Biochemist: Which surface of the target does this antibody Fv cover?

Structural biologist: A mostly helical patch and neighbouring loops on a CheY-like receiver domain from Sphingobacteriaceae. All structures and binding effects here are computed, not measured, and may be mistaken.

Biochemist: The target is MNSYRYKNVLLIDDNHIDNLINRKILDNAHYAETITVIDSPEEAFEFVRNSLVTGNDVPEVIFLDLRMPIMNGFEFLRSLIELPNLKPDLIKIFVLSSSLDPKDIKRINENHLVSRFIGKPLTNQILEEI

The starting binder is VH: EVQLVESGGGLVQPGGSLRLSCAASGFTPGTVIYHWVRQAPGKGLEWVASIAVVNGATYYADSVKGRFTISADTSKNTAYLQMNSLRAEDTAVYYCARISSSSPEDYWGQGTLVTVSS VL: DIQMTQSPSSLSASVGDRVTITCRASQSINKYVAWYQQKPGKAPKLLIYSASTLQSGVPSRFSGSRSGTDFTLTISSLQPEDFATYYCQQYDDFELTFGQGTKVEIK

Folding the sequences together gives this model.
Amino acid sequence: MNSYRYKNVLLIDDNHIDNLINRKILDNAHYAETITVIDSPEEAFEFVRNSLVTGNDVPEVIFLDLRMPIMNGFEFLRSLIELPNLKPDLIKIFVLSSSLDPKDIKRINENHLVSRFIGKPLTNQILEEI
Amino acid sequence: EVQLVESGGGLVQPGGSLRLSCAASGFTPGTVIYHWVRQAPGKGLEWVASIAVVNGATYYADSVKGRFTISADTSKNTAYLQMNSLRAEDTAVYYCARISSSSPEDYWGQGTLVTVSS
Amino acid sequence: DIQMTQSPSSLSASVGDRVTITCRASQSINKYVAWYQQKPGKAPKLLIYSASTLQSGVPSRFSGSRSGTDFTLTISSLQPEDFATYYCQQYDDFELTFGQGTKVEIK
Repeated sequence: MNSYRYKNVLLIDDNHIDNLINRKILDNAHYAETITVIDSPEEAFEFVRNSLVTGNDVPEVIFLDLRMPIMNGFEFLRSLIELPNLKPDLIKIFVLSSSLDPKDIKRINENHLVSRFIGKPLTNQILEEI
Repeated sequence: EVQLVESGGGLVQPGGSLRLSCAASGFTPGTVIYHWVRQAPGKGLEWVASIAVVNGATYYADSVKGRFTISADTSKNTAYLQMNSLRAEDTAVYYCARISSSSPEDYWGQGTLVTVSS
Repeated sequence: DIQMTQSPSSLSASVGDRVTITCRASQSINKYVAWYQQKPGKAPKLLIYSASTLQSGVPSRFSGSRSGTDFTLTISSLQPEDFATYYCQQYDDFELTFGQGTKVEIK
């Protein structure tokens, strides 16, 4: 009865409070067997790159915070598309933000890697749709 | 500027009830977690309960489950701790702490004393 | 539930001494450990968060470090105002837990 929807999900956000809340929501929903939380976009990029090279722990879903220091969500997406083993149809990317800035929403909706822009925090209702 | 003010403490008999309040002011809107932490006389700090205001999720220490209820009123920027079926071991100073995603610092009130004695 | 075992329970030191306090987590956790200072009659004051990040306004003689499940608070040169009880606290989960505390006294 309690099967997981995905095997591997990656949550990328530099804010621990947001990660803590979203991790609990994902866990309670049985959304993924493994939820990996990384608070550094550079470390997250290397995690994805290494997973594609080895074939181990490849994320099926990525939740990506838009506003992070040093490497923001837009820069992260640009770096991802250049990975040689990336198969965009096999990894769903959802962008999370606590801000409803129309410019950010428009820019994200125009990005072909991104499945959907979602306001933080995640909800059970949203998880049922994705 | 940033303030947390606890209130509602006092003397109560075993089996009685009290409601504590934590009024917050001077905070910028954002993701907020309120914690209640208590300290019995001469003892260390013990976490009691937490609420994630954005979705209302609540968490309790085993020692208070079923007896205490944490809640929040966003319109008043206030968290509450309803304490029922009080026991002598609940005697402590109760601190409110508020953590927001818009600030890396947690903030603590000065505490309110609850004494459970016959 | 994640237990934090803090040692020592008390220590005596002279002004200028290097003081080290250790907390061990009962299981593997991330860097989310804080250190608090508490003086009698006062609320706890945050010193260190994320294991090693110094809170704004806290003197640089305070530092934190991590090795596996062991977390350490160091005071490099103890000052008279550092008399207090120190607590570690994990916030890796909502269910917060504190160490038992270490009372620091001057000889």

Numbering is sequential along each chain. Binder residues carry HC or LC for heavy or light chain; unmarked residues are the target's. The incumbent is the best design so far.

Is predicted binding better or worse after LC Y to T at position 32 and Y to H at position 91?

Structural biologist: Far worse. Both tyrosines pack against H16; LC Y32 also hydrogen-bonds to D39, and the LC Y91 backbone to H16. With both replaced, no reliable pose emerges.

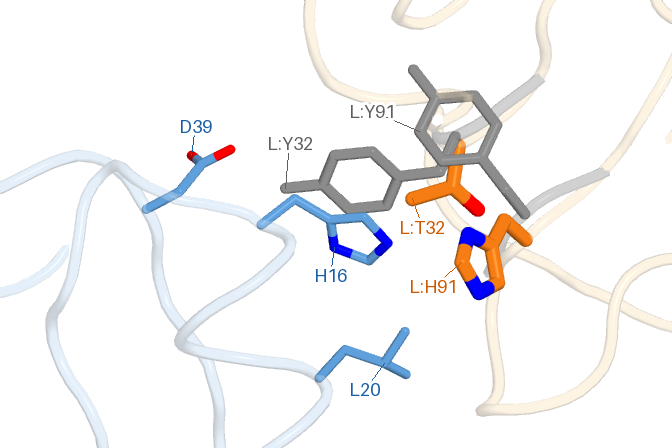
LC positions 32 (Y to T) and 91 (Y to H), overlaid on the earlier pose near H16, L20 and D39, with old side chains gray, new orange and target blue. Each close-up shows one of several predicted models, with close polar atoms joined by dashes; the text follows the consensus of the predictions, so the two can differ.

Biochemist: HC I to E at position 99 with LC D to N at position 93 impairs predicted recognition. True?

Structural biologist: Not true; it stays steady. HC E99 still rests against I17. Neutral LC N93 loses the K24 salt bridge, which may therefore be dispensable.

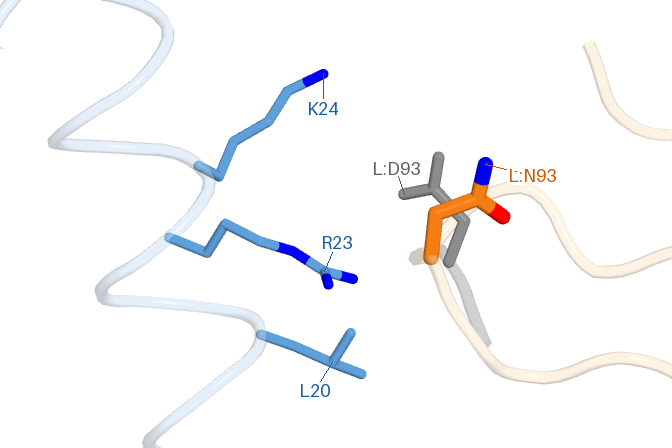
LC D to N at position 93, near L20, R23 and K24.

Biochemist: What would you anticipate from HC I to M at position 33 and LC Y to T at position 91?

Structural biologist: A large predicted decline. The originals pack against I17 and H16 respectively, but this design has no dependable pose to show which substitution matters.

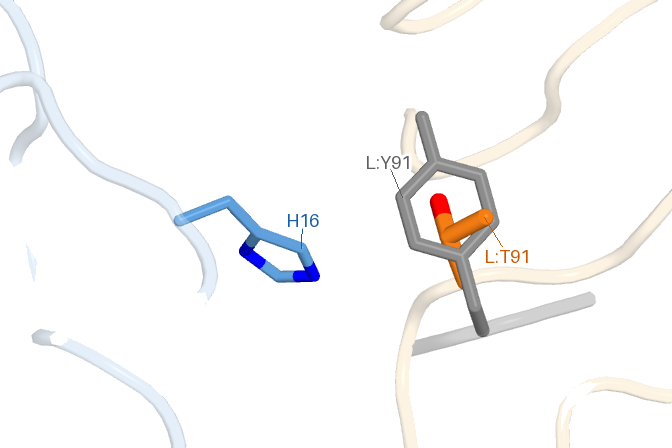
LC Y to T at position 91, beside H16.

Biochemist: Do HC V to S at position 54 and LC F to Y at position 94 compromise predicted binding?

Structural biologist: Yes. The serine largely loses valine's contact with P121, while the tyrosine keeps L20 and K24 but loses I21. Added hydroxyls may suit these nonpolar surfaces poorly.

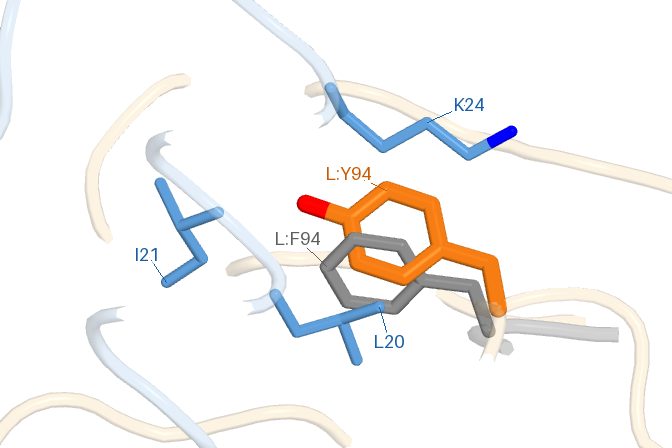
LC F to Y at position 94, near L20, I21 and K24.

Biochemist: Is the modelled binder tighter or looser with HC A to L at position 52 and LC D to A at position 92?

Structural biologist: Looser. Leucine meets I21 as alanine does, gaining no partner for its bulk, and LC position 92 loses its backbone hydrogen bond to R23.

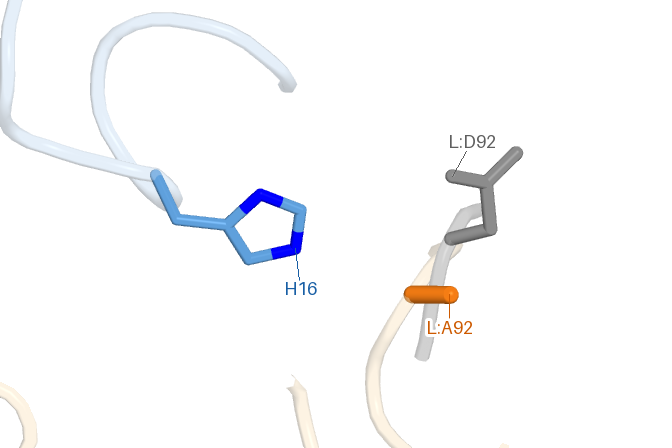
LC D to A at position 92, beside H16.

Biochemist: Better or worse after HC S to Y at position 101 and LC D to E at position 92?

Structural biologist: Much worse, in the prediction. The originals make backbone hydrogen bonds to N15 and R23 respectively. Larger replacements might disturb these, but the pose is too uncertain to tell.

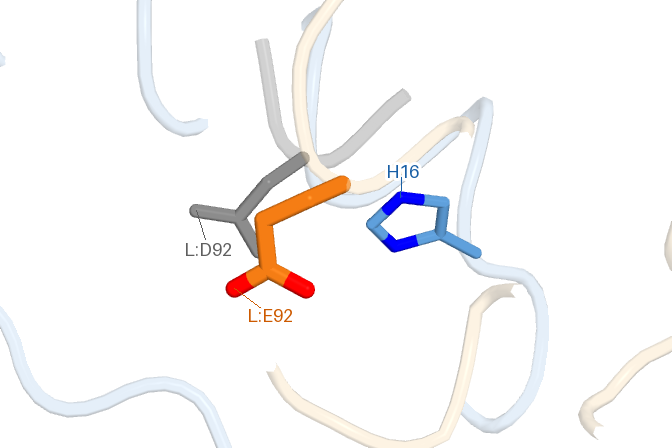
LC D to E at position 92, beside H16.

Biochemist: Suppose I say LC Y to T at position 32 with D to Y at position 92 impairs recognition.

Structural biologist: The prediction disagrees; recognition holds. Threonine loses D39 and only grazes H16, but the new tyrosine keeps the R23 backbone bond and adds packing there, perhaps compensating.

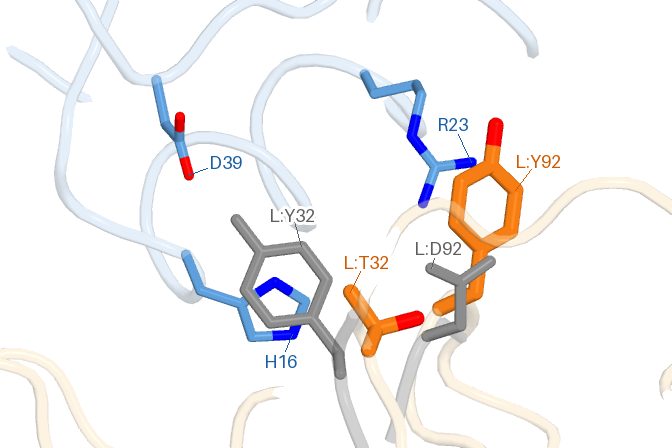
LC positions 32 (Y to T) and 92 (D to Y), near H16, R23 and D39.

Biochemist: What do you expect from HC I to W at position 99 and D to F at position 106?

Structural biologist: A predicted improvement, making this the incumbent. Tryptophan keeps the I17 contact and offers a broader nonpolar face. Neither residue at HC position 106 steadily touches the target, though an indirect contribution is possible.

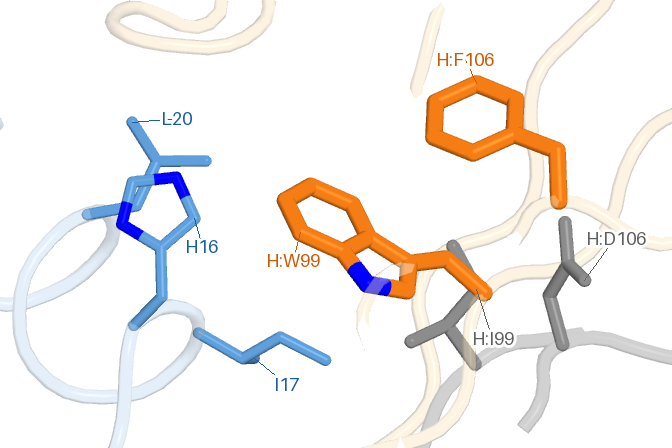
HC positions 99 (I to W) and 106 (D to F), near H16, I17 and L20.

Biochemist: Do LC K to F at position 31 and Y to D at position 91 compromise modelled binding?

Structural biologist: Yes, severely, leaving no trustworthy pose. They remove the lysine that pairs with D39 and a ring that packs against H16.

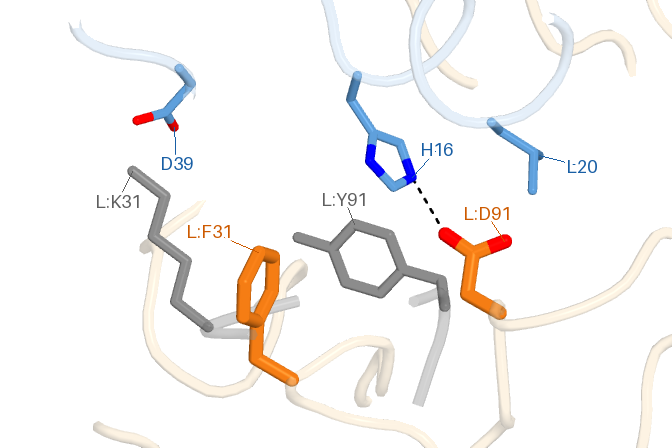
LC positions 31 (K to F) and 91 (Y to D), near H16, L20 and D39.

Biochemist: Tighter or looser with HC I to W at position 33 and S to V at position 101?

Structural biologist: Predicted far looser. In the incumbent, the isoleucine packs against I17 and the serine just brushes N15 and I17. Crowding is plausible, but no pose is firm enough to confirm it.

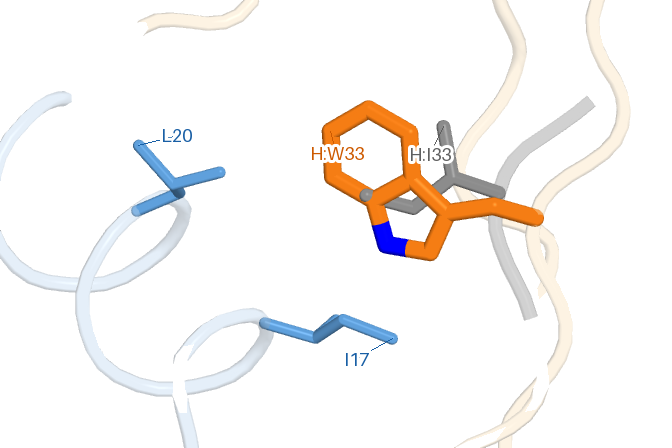
HC I to W at position 33, near I17 and L20.

Biochemist: Is predicted binding better or worse after HC T to S at position 31 and E to P at position 105?

Structural biologist: Better, and both carry forward. Serine restores a D18 hydrogen bond that threonine makes at the start but lacks in the incumbent. Proline, like the glutamate, has no stable contact, but might stiffen the loop.

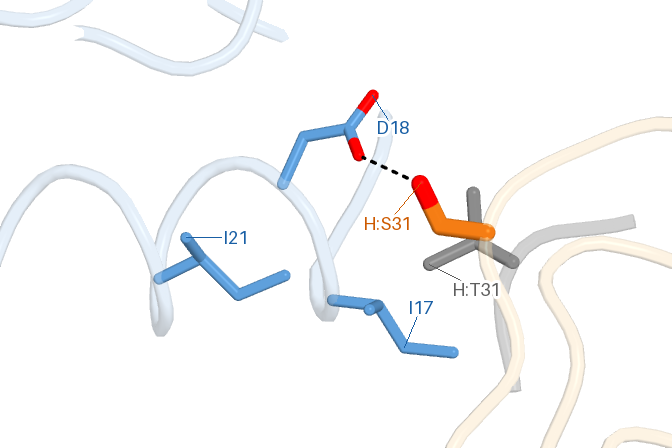
HC T to S at position 31, near I17, D18 and I21.

Biochemist: HC S to F at position 31 with A to M at position 52 impairs predicted recognition. True?

Structural biologist: True. Phenylalanine trades the D18 hydrogen bond for packing against D18, I21, K120 and P121, and methionine extends from I21 to K24. HC S101 regains its N15 bond, but HC W99 loses contact with H16. The extra bulk may shift the fit.

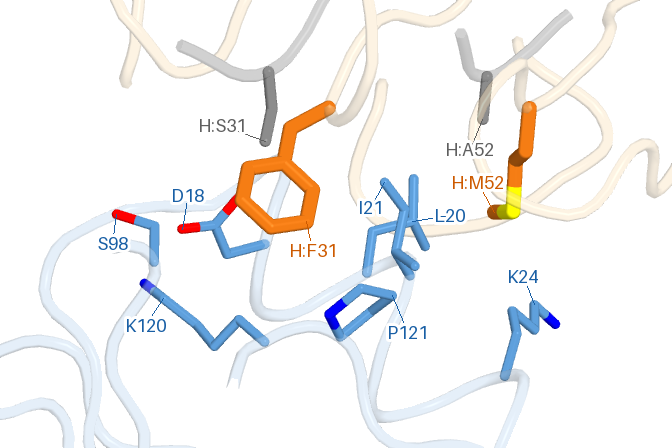
HC positions 31 (S to F) and 52 (A to M), near D18, I21, K24 and P121.

Biochemist: What would you anticipate from LC Y to L at position 32 and D to V at position 92?

Structural biologist: A steep predicted decline. Leucine still meets H16 but cannot hydrogen-bond to D39, and valine loses the R23 backbone bond. Apparently nothing compensates.

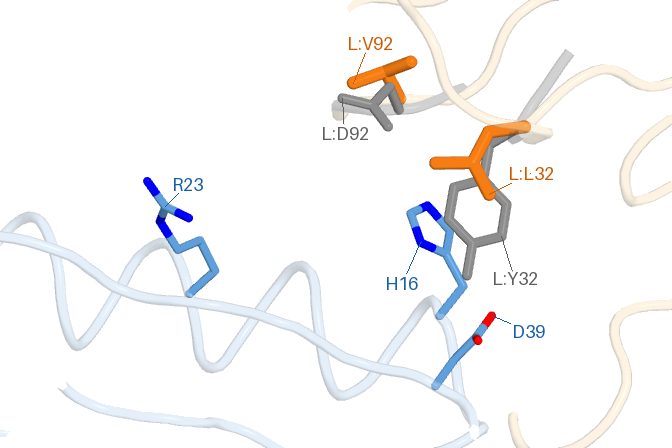
LC positions 32 (Y to L) and 92 (D to V), near H16, R23 and D39.

Biochemist: Do HC V to I at position 54 and LC F to Q at position 94 compromise predicted binding?

Structural biologist: Yes, greatly. Isoleucine scarcely reaches P121, and LC D93 loses its K24 salt bridge. Glutamine retains L20, but its amide probably suits that leucine less than a phenyl ring.

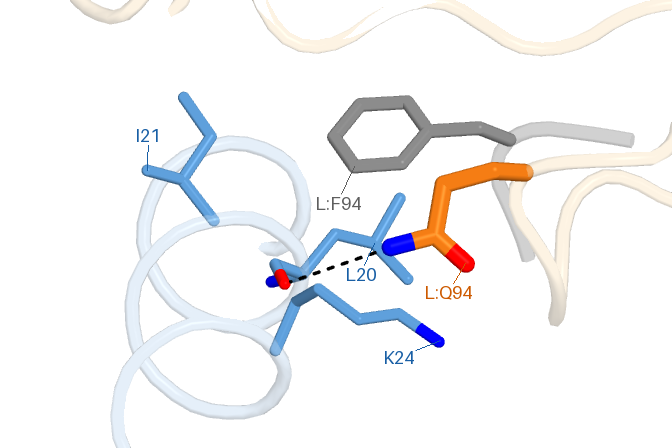
LC F to Q at position 94, near L20, I21 and K24.

Biochemist: Tighter or looser with LC K to N at position 31 and Y to H at position 91?

Structural biologist: Neither; predicted affinity matches the incumbent's. The D39 salt bridge goes, while histidine keeps the H16 backbone bond and replaces packing with another hydrogen bond. HC I33 shifts from I17 to I21, HC S101 engages N15 and I17, and HC A52 and HC W99 lose I21 and H16 respectively.

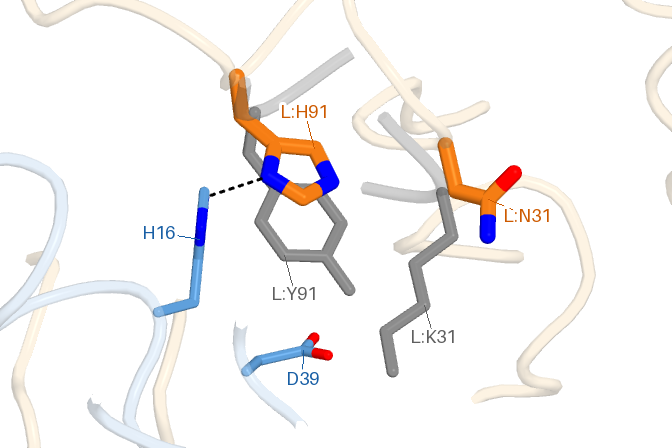
LC positions 31 (K to N) and 91 (Y to H), near H16 and D39.

Biochemist: Better or worse after HC N to V at position 55 and LC Y to H at position 91?

Structural biologist: Predicted better, so this becomes the incumbent. Asparagine only skims I21 and I25, whereas nonpolar valine packs against K24 and I25. Histidine keeps the H16 backbone bond. HC I33, A52 and S101 shift as in the previous design, and HC S31 loses its D18 bond. Valine plausibly helps, but neither substitution appears alone.

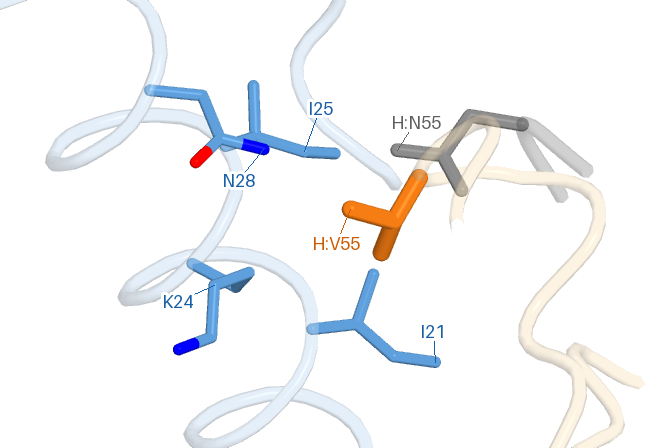
HC N to V at position 55, with the old binder overlaid on the new pose, near I21, K24, I25 and N28.

Biochemist: HC F to L at position 106 with LC D to I at position 92 impairs predicted recognition. True?

Structural biologist: True. Leucine loses phenylalanine's faint I17 contact, and HC I33 returns from I21 to I17. Isoleucine gains a backbone bond to H16 where aspartate merely brushes L20, so the contacts don't clearly explain the decline.

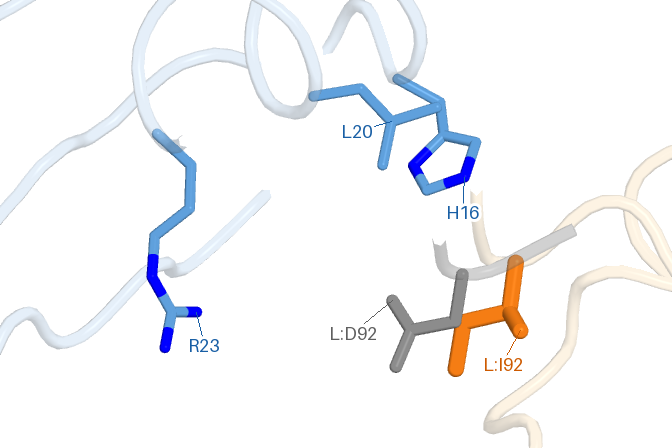
LC D to I at position 92, near H16, L20 and R23.

Biochemist: Which design is best overall?

Structural biologist: The one carrying HC S31, V55, W99, P105 and F106 with LC H91. It is predicted to bind far better than the start, with moderate confidence in its interface: VH: EVQLVESGGGLVQPGGSLRLSCAASGFTPGSVIYHWVRQAPGKGLEWVASIAVVVGATYYADSVKGRFTISADTSKNTAYLQMNSLRAEDTAVYYCARWSSSSPPFYWGQGTLVTVSS VL: DIQMTQSPSSLSASVGDRVTITCRASQSINKYVAWYQQKPGKAPKLLIYSASTLQSGVPSRFSGSRSGTDFTLTISSLQPEDFATYYCQQHDDFELTFGQGTKVEIK

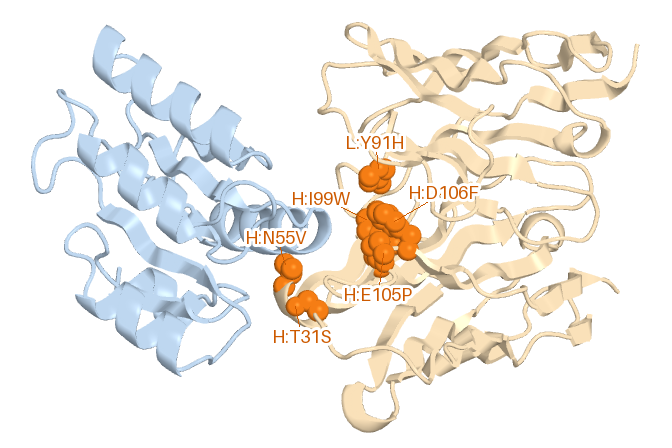
The final complex, target pale blue and binder pale orange, with changed side chains as orange spheres.

Biochemist: What does this target want from a binder?

Structural biologist: The predictions favor nonpolar cover for its helix: HC W99 on I17 and L20, HC I33 on I21, HC V55 on K24 and I25, and LC F94 on L20, I21 and K24, with HC V54 on nearby P121. Alongside, they favor small HC S101 at N15, histidine or tyrosine at LC position 91 by H16, and LC K31 and Y32 pairing with D39, although each D39 contact can be lost in some combinations.

They disfavor extra bulk at HC positions 31, 33, 52 and 101, polar replacements for LC F94, and aliphatic residues at LC position 92. Since substitutions come in pairs, these single-position preferences remain inferences.